# Designing an antibody against mycoredoxin

The target is mycoredoxin, a small redox protein from Actinomycetota. The site combines helices, strands and loops, with acidic side chains scattered around a hydrophobic patch. The binder is an antibody Fv with heavy (VH) and light (VL) variable domains.

Target sequence: MADAPPVTVYWRPGCGFCSSLFRSLERSELDFDRVDIWQDEDAAAFVRSVANGNETVPTVQVGDVALVNPTGRDVLAALAEAS

Starting design: VH: QVQLQESGPGLVKPSETLSLTCTVSGGSIISDKHYWGWIRQPPGKGLEWIGSIAPGERTNYNPSLKSRVTISVDTSKNQFSLKMNSMTAADTAVYYCARDQDKLSSPRVVPVNPAFEYWGQGTLVTVSS VL: QSALTQPPSVSGAPGQRVAISCTGSSANIGRYNFVHWYQQLPRTAPKLLIYGNNKRPSGVPDRFSGSQSGTSASLVITGLQPEDEADYFCQSLDFRLNAQVFGTGTKVTVL

Numbering runs sequentially along each chain, without an antibody scheme. Initially, CDR-H3 of VH lies along target Asp64 to Asn69, while CDR-L1 and CDR-L3 of VL meet the helix bearing target Asp42 and Phe46.

All structures and binding changes here are computed from modelled interfaces, not measured. Each variant is built on the running best and compared with it, beginning with the starting design.

## 1. VL position 95

Problem: Should I expect mutating VL phenylalanine 95 to tyrosine to boost binding?

Solution: No, expect a decline. In CDR-L3, either ring rests against target Asp42, Ala45 and Phe46, so the contacts do not explain the loss. The added hydroxyl may be costly to bury. VL Phe95 stays.

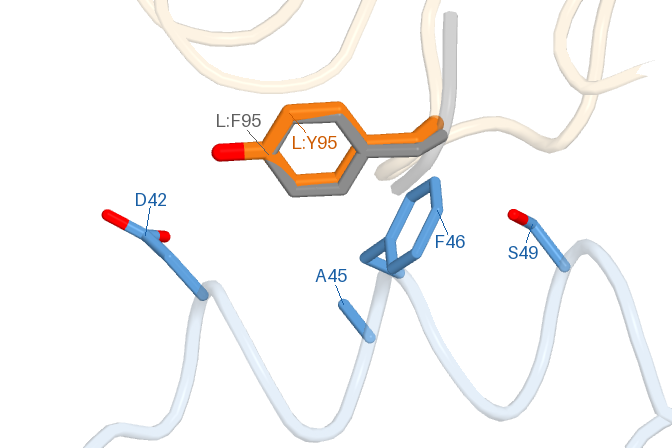
VL phenylalanine 95 (gray) to tyrosine (orange), with target Asp42, Ala45, Phe46 and Ser49 in blue. Here and below, any dashes link polar atoms that lie close in one sampled model; the description keeps to bonds found in a majority of the models.

## 2. VH position 104

Problem: Is the binder predicted to bind better with VH leucine 104 mutated to valine?

Solution: No, about the same. This CDR-H3 residue goes from grazing target Glu81 to resting against it, but a hydrocarbon side chain probably has little to offer a carboxylate either way. The mutation is dropped.

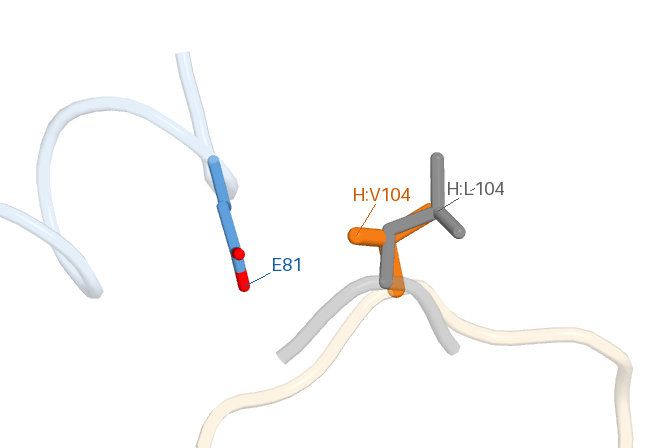
VH leucine 104 to valine, beside target Glu81.

## 3. VL positions 51 and 52

Problem: Would VL tyrosine 51 to arginine plus VL glycine 52 to lysine leave the antibody binding any differently from the running best?

Solution: No, essentially no differently in the model. Both original residues only brush target Asp64. VL Lys52, in CDR-L2, forms a salt bridge with it, while framework Arg51 finds no lasting partner.

Elsewhere, the VL Tyr32 backbone gains a hydrogen bond to target Gln61, VH Arg58 leaves target Asn52, and VH Asp102 comes near the like charge of target Asp64. Gains and losses may cancel. Neither mutation is kept.

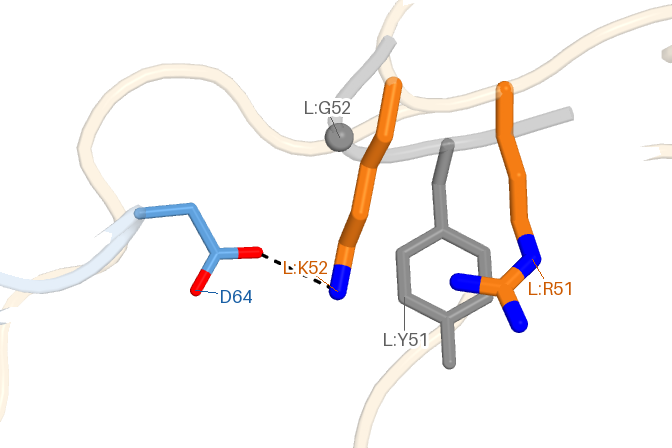
VL tyrosine 51 to arginine and glycine 52 to lysine, with target Asp64.

## 4. VL position 96

Problem: If we mutate VL arginine 96 to asparagine, does the binder hold onto the target any differently?

Solution: Yes, its predicted hold weakens. The arginine, in CDR-L3, forms a salt bridge with target Asp42. The shorter, neutral asparagine only skims target Ala45, so the missing charge pair is the likely cause. VL Arg96 stays.

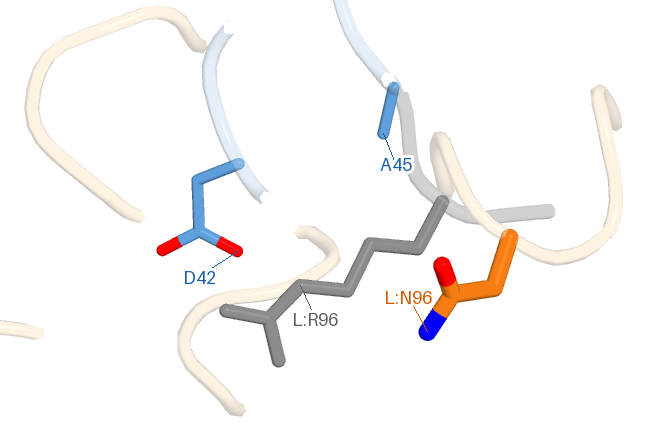
VL arginine 96 to asparagine, with target Asp42 and Ala45.

## 5. VH position 111

Problem: Which better describes the VH proline 111 to valine variant: a stronger binder than the running best, or a weaker one?

Solution: A far stronger binder, the model predicts. Either residue at this CDR-H3 position makes only glancing contact with target Asp64 and Val65. Elsewhere, the VL Tyr32 backbone gains a hydrogen bond to target Gln61, and VL Arg96 nears the like charge of target Arg48. VH Arg58 and Val112 lose their packing against target Asn52 and Gln61, respectively.

These mixed shifts do not explain so large a gain. Proline restricts the backbone, and removing it may let the loop settle better along the target strand. This variant becomes the running best.

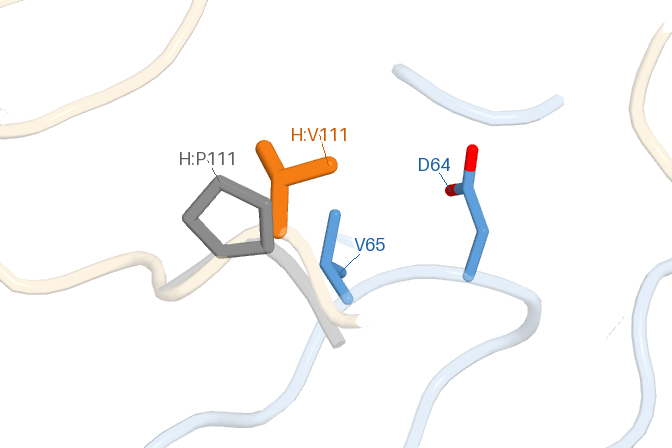
VH proline 111 to valine, beside target Asp64 and Val65.

## 6. VH position 108 and VL position 98

Problem: What are VH arginine 108 to methionine and VL asparagine 98 to aspartate together likely to do to binding?

Solution: Diminish it greatly, according to the prediction. VH Arg108, in CDR-H3, donates a hydrogen bond to the target Asn69 backbone and forms a salt bridge with target Asp74. Methionine does neither, merely lying against target Pro70 and Asp74.

In CDR-L3, VL Asp98 gives up contact with target Ser49 and adds negative charge near an acidic site. Either mutation could contribute, and both are dropped.

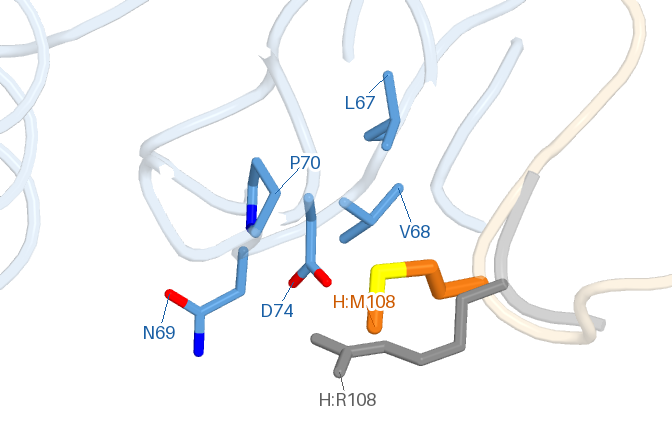
VH arginine 108 to methionine, with target Asn69, Pro70 and Asp74.

## 7. VH position 111

Problem: Should I expect mutating VH valine 111 to lysine to boost binding?

Solution: No, expect no change. The lysine forms a salt bridge with target Asp64, but VH Lys103 loses its own, so one charge pair may simply replace another. VH Ser105 also gains a hydrogen bond to target Glu81.

That such different side chains fare alike suggests the earlier gain comes from removing proline. VH Val111 stays.

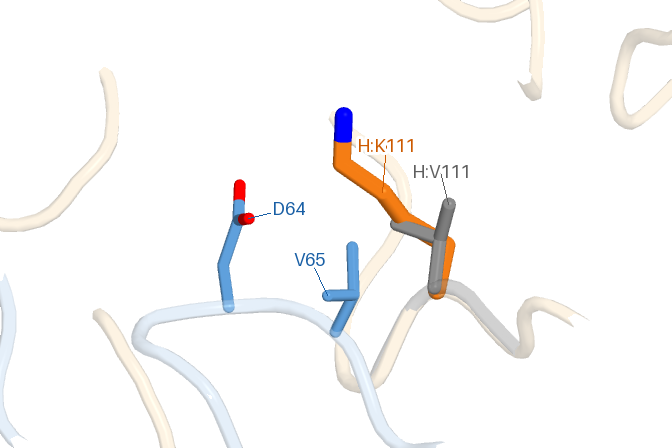
VH valine 111 to lysine, beside target Asp64 and Val65.

## 8. VH position 112 and VL position 55

Problem: Does the binder bind the target better with VH valine 112 mutated to arginine and VL lysine 55 to tryptophan?

Solution: No, predicted binding is far worse. VH Val112, in CDR-H3, nestles against target Phe46, Asp64 and Val65, sharing a backbone hydrogen bond with Asp64. Arginine keeps these contacts and adds target Ala66. In CDR-L2, VL Trp55 reaches target Ala2, where lysine has no stable contact.

However, VL Tyr32 loses its bond to target Gln61, and VL Asn98 leaves target Ser49. A bulky charge in the hydrophobic patch may displace VL, though the two mutations cannot be judged separately. Neither is kept.

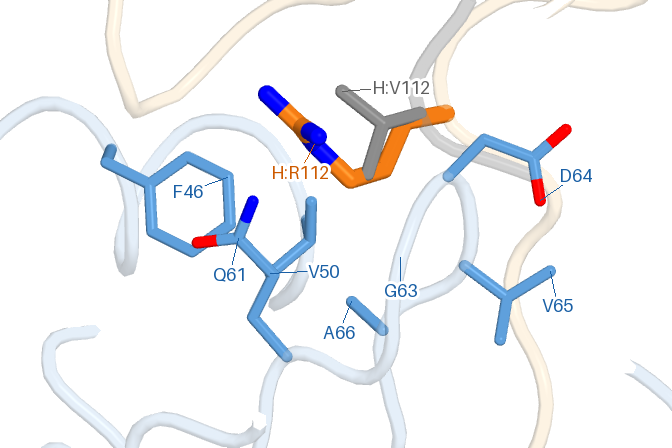
VH valine 112 to arginine, among target Phe46, Asp64, Val65 and Ala66.

## 9. VH positions 103 and 113

Problem: Would VH lysine 103 to isoleucine plus VH asparagine 113 to leucine leave the antibody binding any differently from the running best?

Solution: Yes, it is predicted to bind more weakly. In CDR-H3, Lys103 forms a salt bridge with target Asp64, which VH Asn113 touches lightly. Neither hydrophobic replacement keeps a firm contact.

VL Lys55 takes up a salt bridge with target Asp64, and VL Tyr32 trades its hydrogen bond to target Gln61 for one to Asp40. Apparently this does not compensate for the two mutations, which are both dropped.

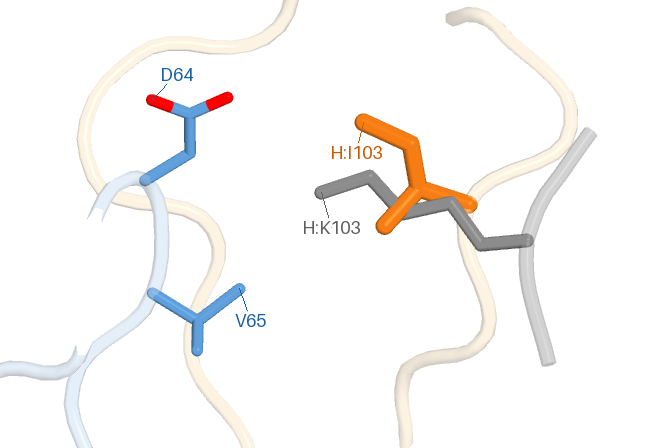
VH lysine 103 to isoleucine, with target Asp64 and Val65.

## 10. VH position 108

Problem: If we swap in the VH arginine 108 to valine variant, does the binder hold onto the target any differently?

Solution: Yes, it is expected to lose some hold. Valine touches target Asp74 but forfeits the salt bridge and the hydrogen bond to target Asn69. As with methionine, nonpolar contact seems a poor substitute for arginine's polar interactions. VH Arg108 stays.

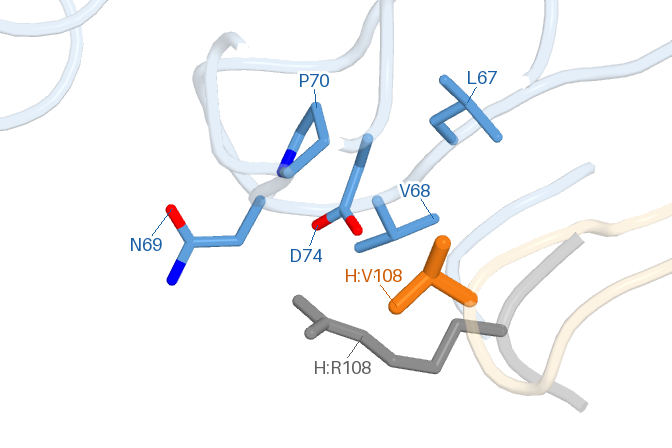
VH arginine 108 to valine, with target Asn69, Pro70 and Asp74.

## 11. VL position 32

Problem: Is the VL tyrosine 32 to arginine variant a stronger binder than the running best, or a weaker one?

Solution: A stronger binder, by prediction. In CDR-L1, the tyrosine lies against target Tyr10, Asp42, Ala43 and Phe46 and hydrogen bonds to the Ala43 backbone. Arginine still leans on target Ala43 and Phe46, and its backbone keeps the bond to target Gln61.

It also adds a hydrogen bond to target Tyr10 and a salt bridge with target Asp40. Its long stem plausibly preserves packing while its charged tip finds new partners. This variant becomes the running best.

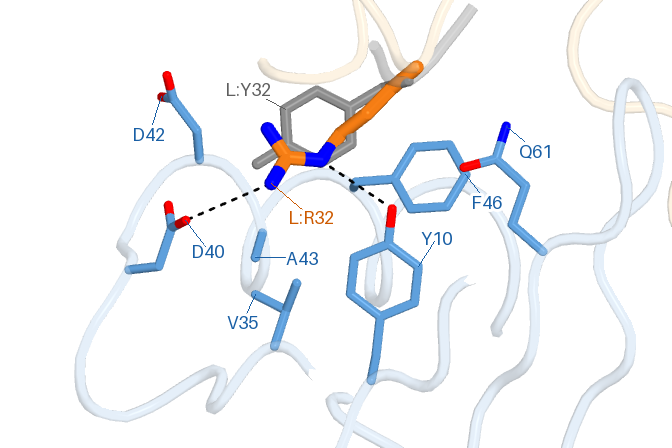
VL tyrosine 32 to arginine, among target Tyr10, Asp40, Ala43, Phe46 and Gln61.

## 12. VL position 32

Problem: What is mutating VL arginine 32 to leucine likely to do to binding?

Solution: Likely diminish it, the model says. Leucine sits against target Tyr10, Asp42 and Phe46 but loses both hydrogen bonds and the salt bridge. VL Arg31 pairs with target Asp40 instead, without rescuing the variant. Packing alone seems insufficient, and VL Arg32 stays.

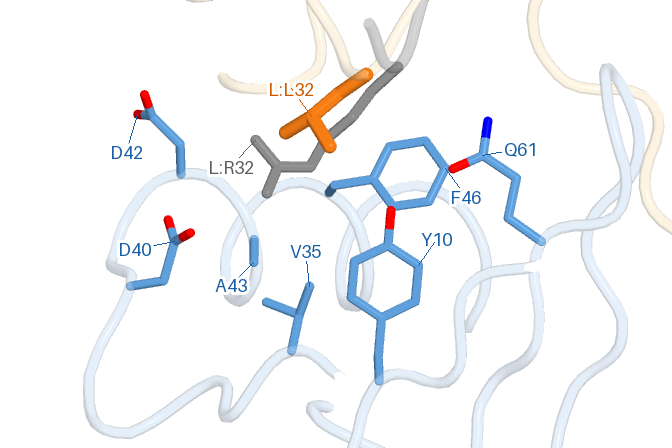
VL arginine 32 to leucine, among target Tyr10, Asp40, Asp42 and Phe46.

## 13. VH position 112

Problem: Should I expect mutating VH valine 112 to histidine to boost binding?

Solution: No, expect a decline. Histidine keeps the backbone bond and the contact with target Phe46, but exchanges packing against target Asp64 and Val65 for Val50. VH Lys103 loses its salt bridge, while VL Arg32 gains contact with target Asp42.

Together with the arginine variant, this suggests the space suits a compact, nonpolar side chain. VH Val112 stays.

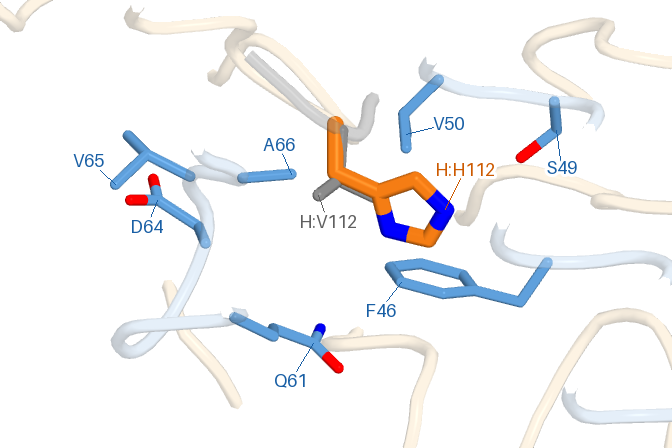
VH valine 112 to histidine, among target Phe46, Val50, Asp64 and Val65.

## 14. VH position 102 and VL position 98

Problem: Is the binder predicted to bind better with VH aspartate 102 mutated to lysine and VL asparagine 98 to arginine?

Solution: Yes, better. In CDR-H3, the aspartate has no consistent partner, whereas VH Lys102 touches target Val65 and takes over the salt bridge to target Asp64 from VH Lys103. VL Arg98 meets target Ser49, as asparagine does. VH Ser105 gains a hydrogen bond to target Glu81, and VH Val110 settles against target Ala66.

Both mutations make the binder more positive, which may suit this acidic site, but neither can be credited alone. The pair enters the running best.

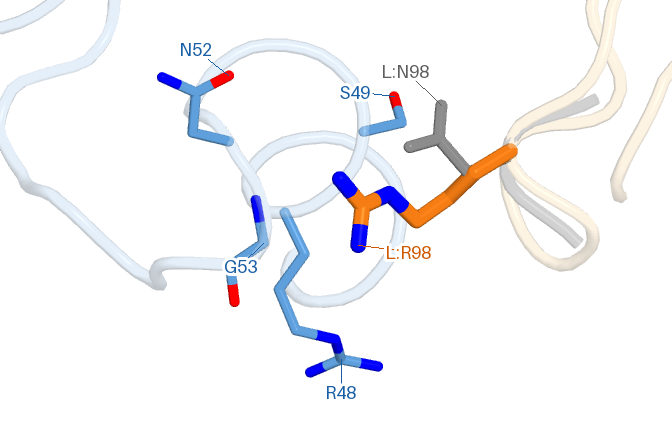
VL asparagine 98 to arginine, with target Arg48, Ser49, Asn52 and Gly53.

## 15. VL position 96

Problem: Would VL arginine 96 to lysine leave the antibody binding any differently from the running best?

Solution: No, predicted binding is essentially the same. The arginine now forms salt bridges with target Glu41 and Asp42 and touches Ala45, but sits near the positive target Arg48. Lysine keeps only the Asp42 bridge and avoids that repulsion. Given the decline with asparagine, a positive charge reaching target Asp42 seems to be what matters. VL Arg96 stays.

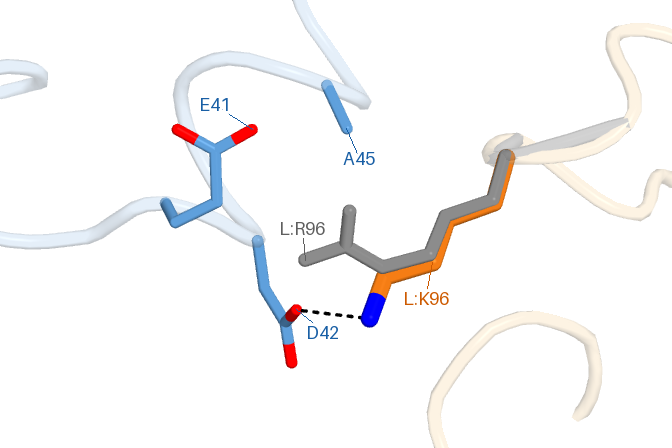
VL arginine 96 to lysine, with target Glu41, Asp42 and Ala45.

## What this target wants

The overall best is variant 14, predicted to bind far better than the start. It carries VH aspartate 102 to lysine, VH proline 111 to valine, VL tyrosine 32 to arginine and VL asparagine 98 to arginine.

Final design: VH: QVQLQESGPGLVKPSETLSLTCTVSGGSIISDKHYWGWIRQPPGKGLEWIGSIAPGERTNYNPSLKSRVTISVDTSKNQFSLKMNSMTAADTAVYYCARDQKKLSSPRVVVVNPAFEYWGQGTLVTVSS VL: QSALTQPPSVSGAPGQRVAISCTGSSANIGRRNFVHWYQQLPRTAPKLLIYGNNKRPSGVPDRFSGSQSGTSASLVITGLQPEDEADYFCQSLDFRLRAQVFGTGTKVTVL

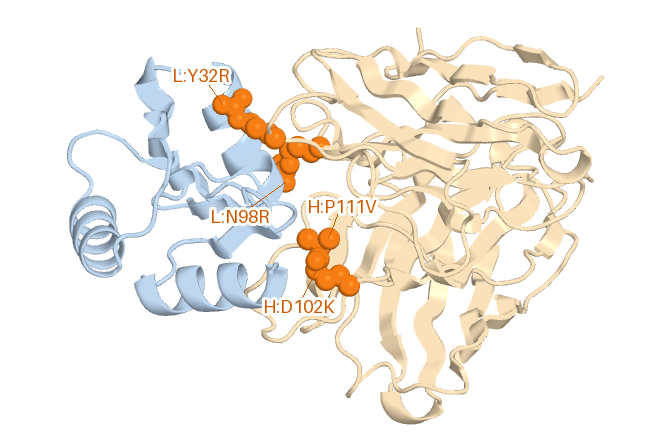
The final complex, with the target pale blue, the binder pale orange and side chains that differ from the start as orange spheres.

The predictions favor a CDR-H3 that pairs its backbone with target Asp64 and Ala66, with VH Val109, Val110 and Val112 covering the hydrophobic patch. VH position 111 accepts valine or lysine, and VL Phe95 suits the helix at target Ala45 and Phe46.

Around that core, they favor long, positive side chains that reach the target's acids: VL Arg32 for Asp40, arginine or lysine at VL 96 for Asp42, VH Arg108 for Asp74, and a CDR-H3 lysine for Asp64. They argue against making those partners neutral, and against proline at VH 111, a large polar residue at VH 112 or an added hydroxyl at VL 95.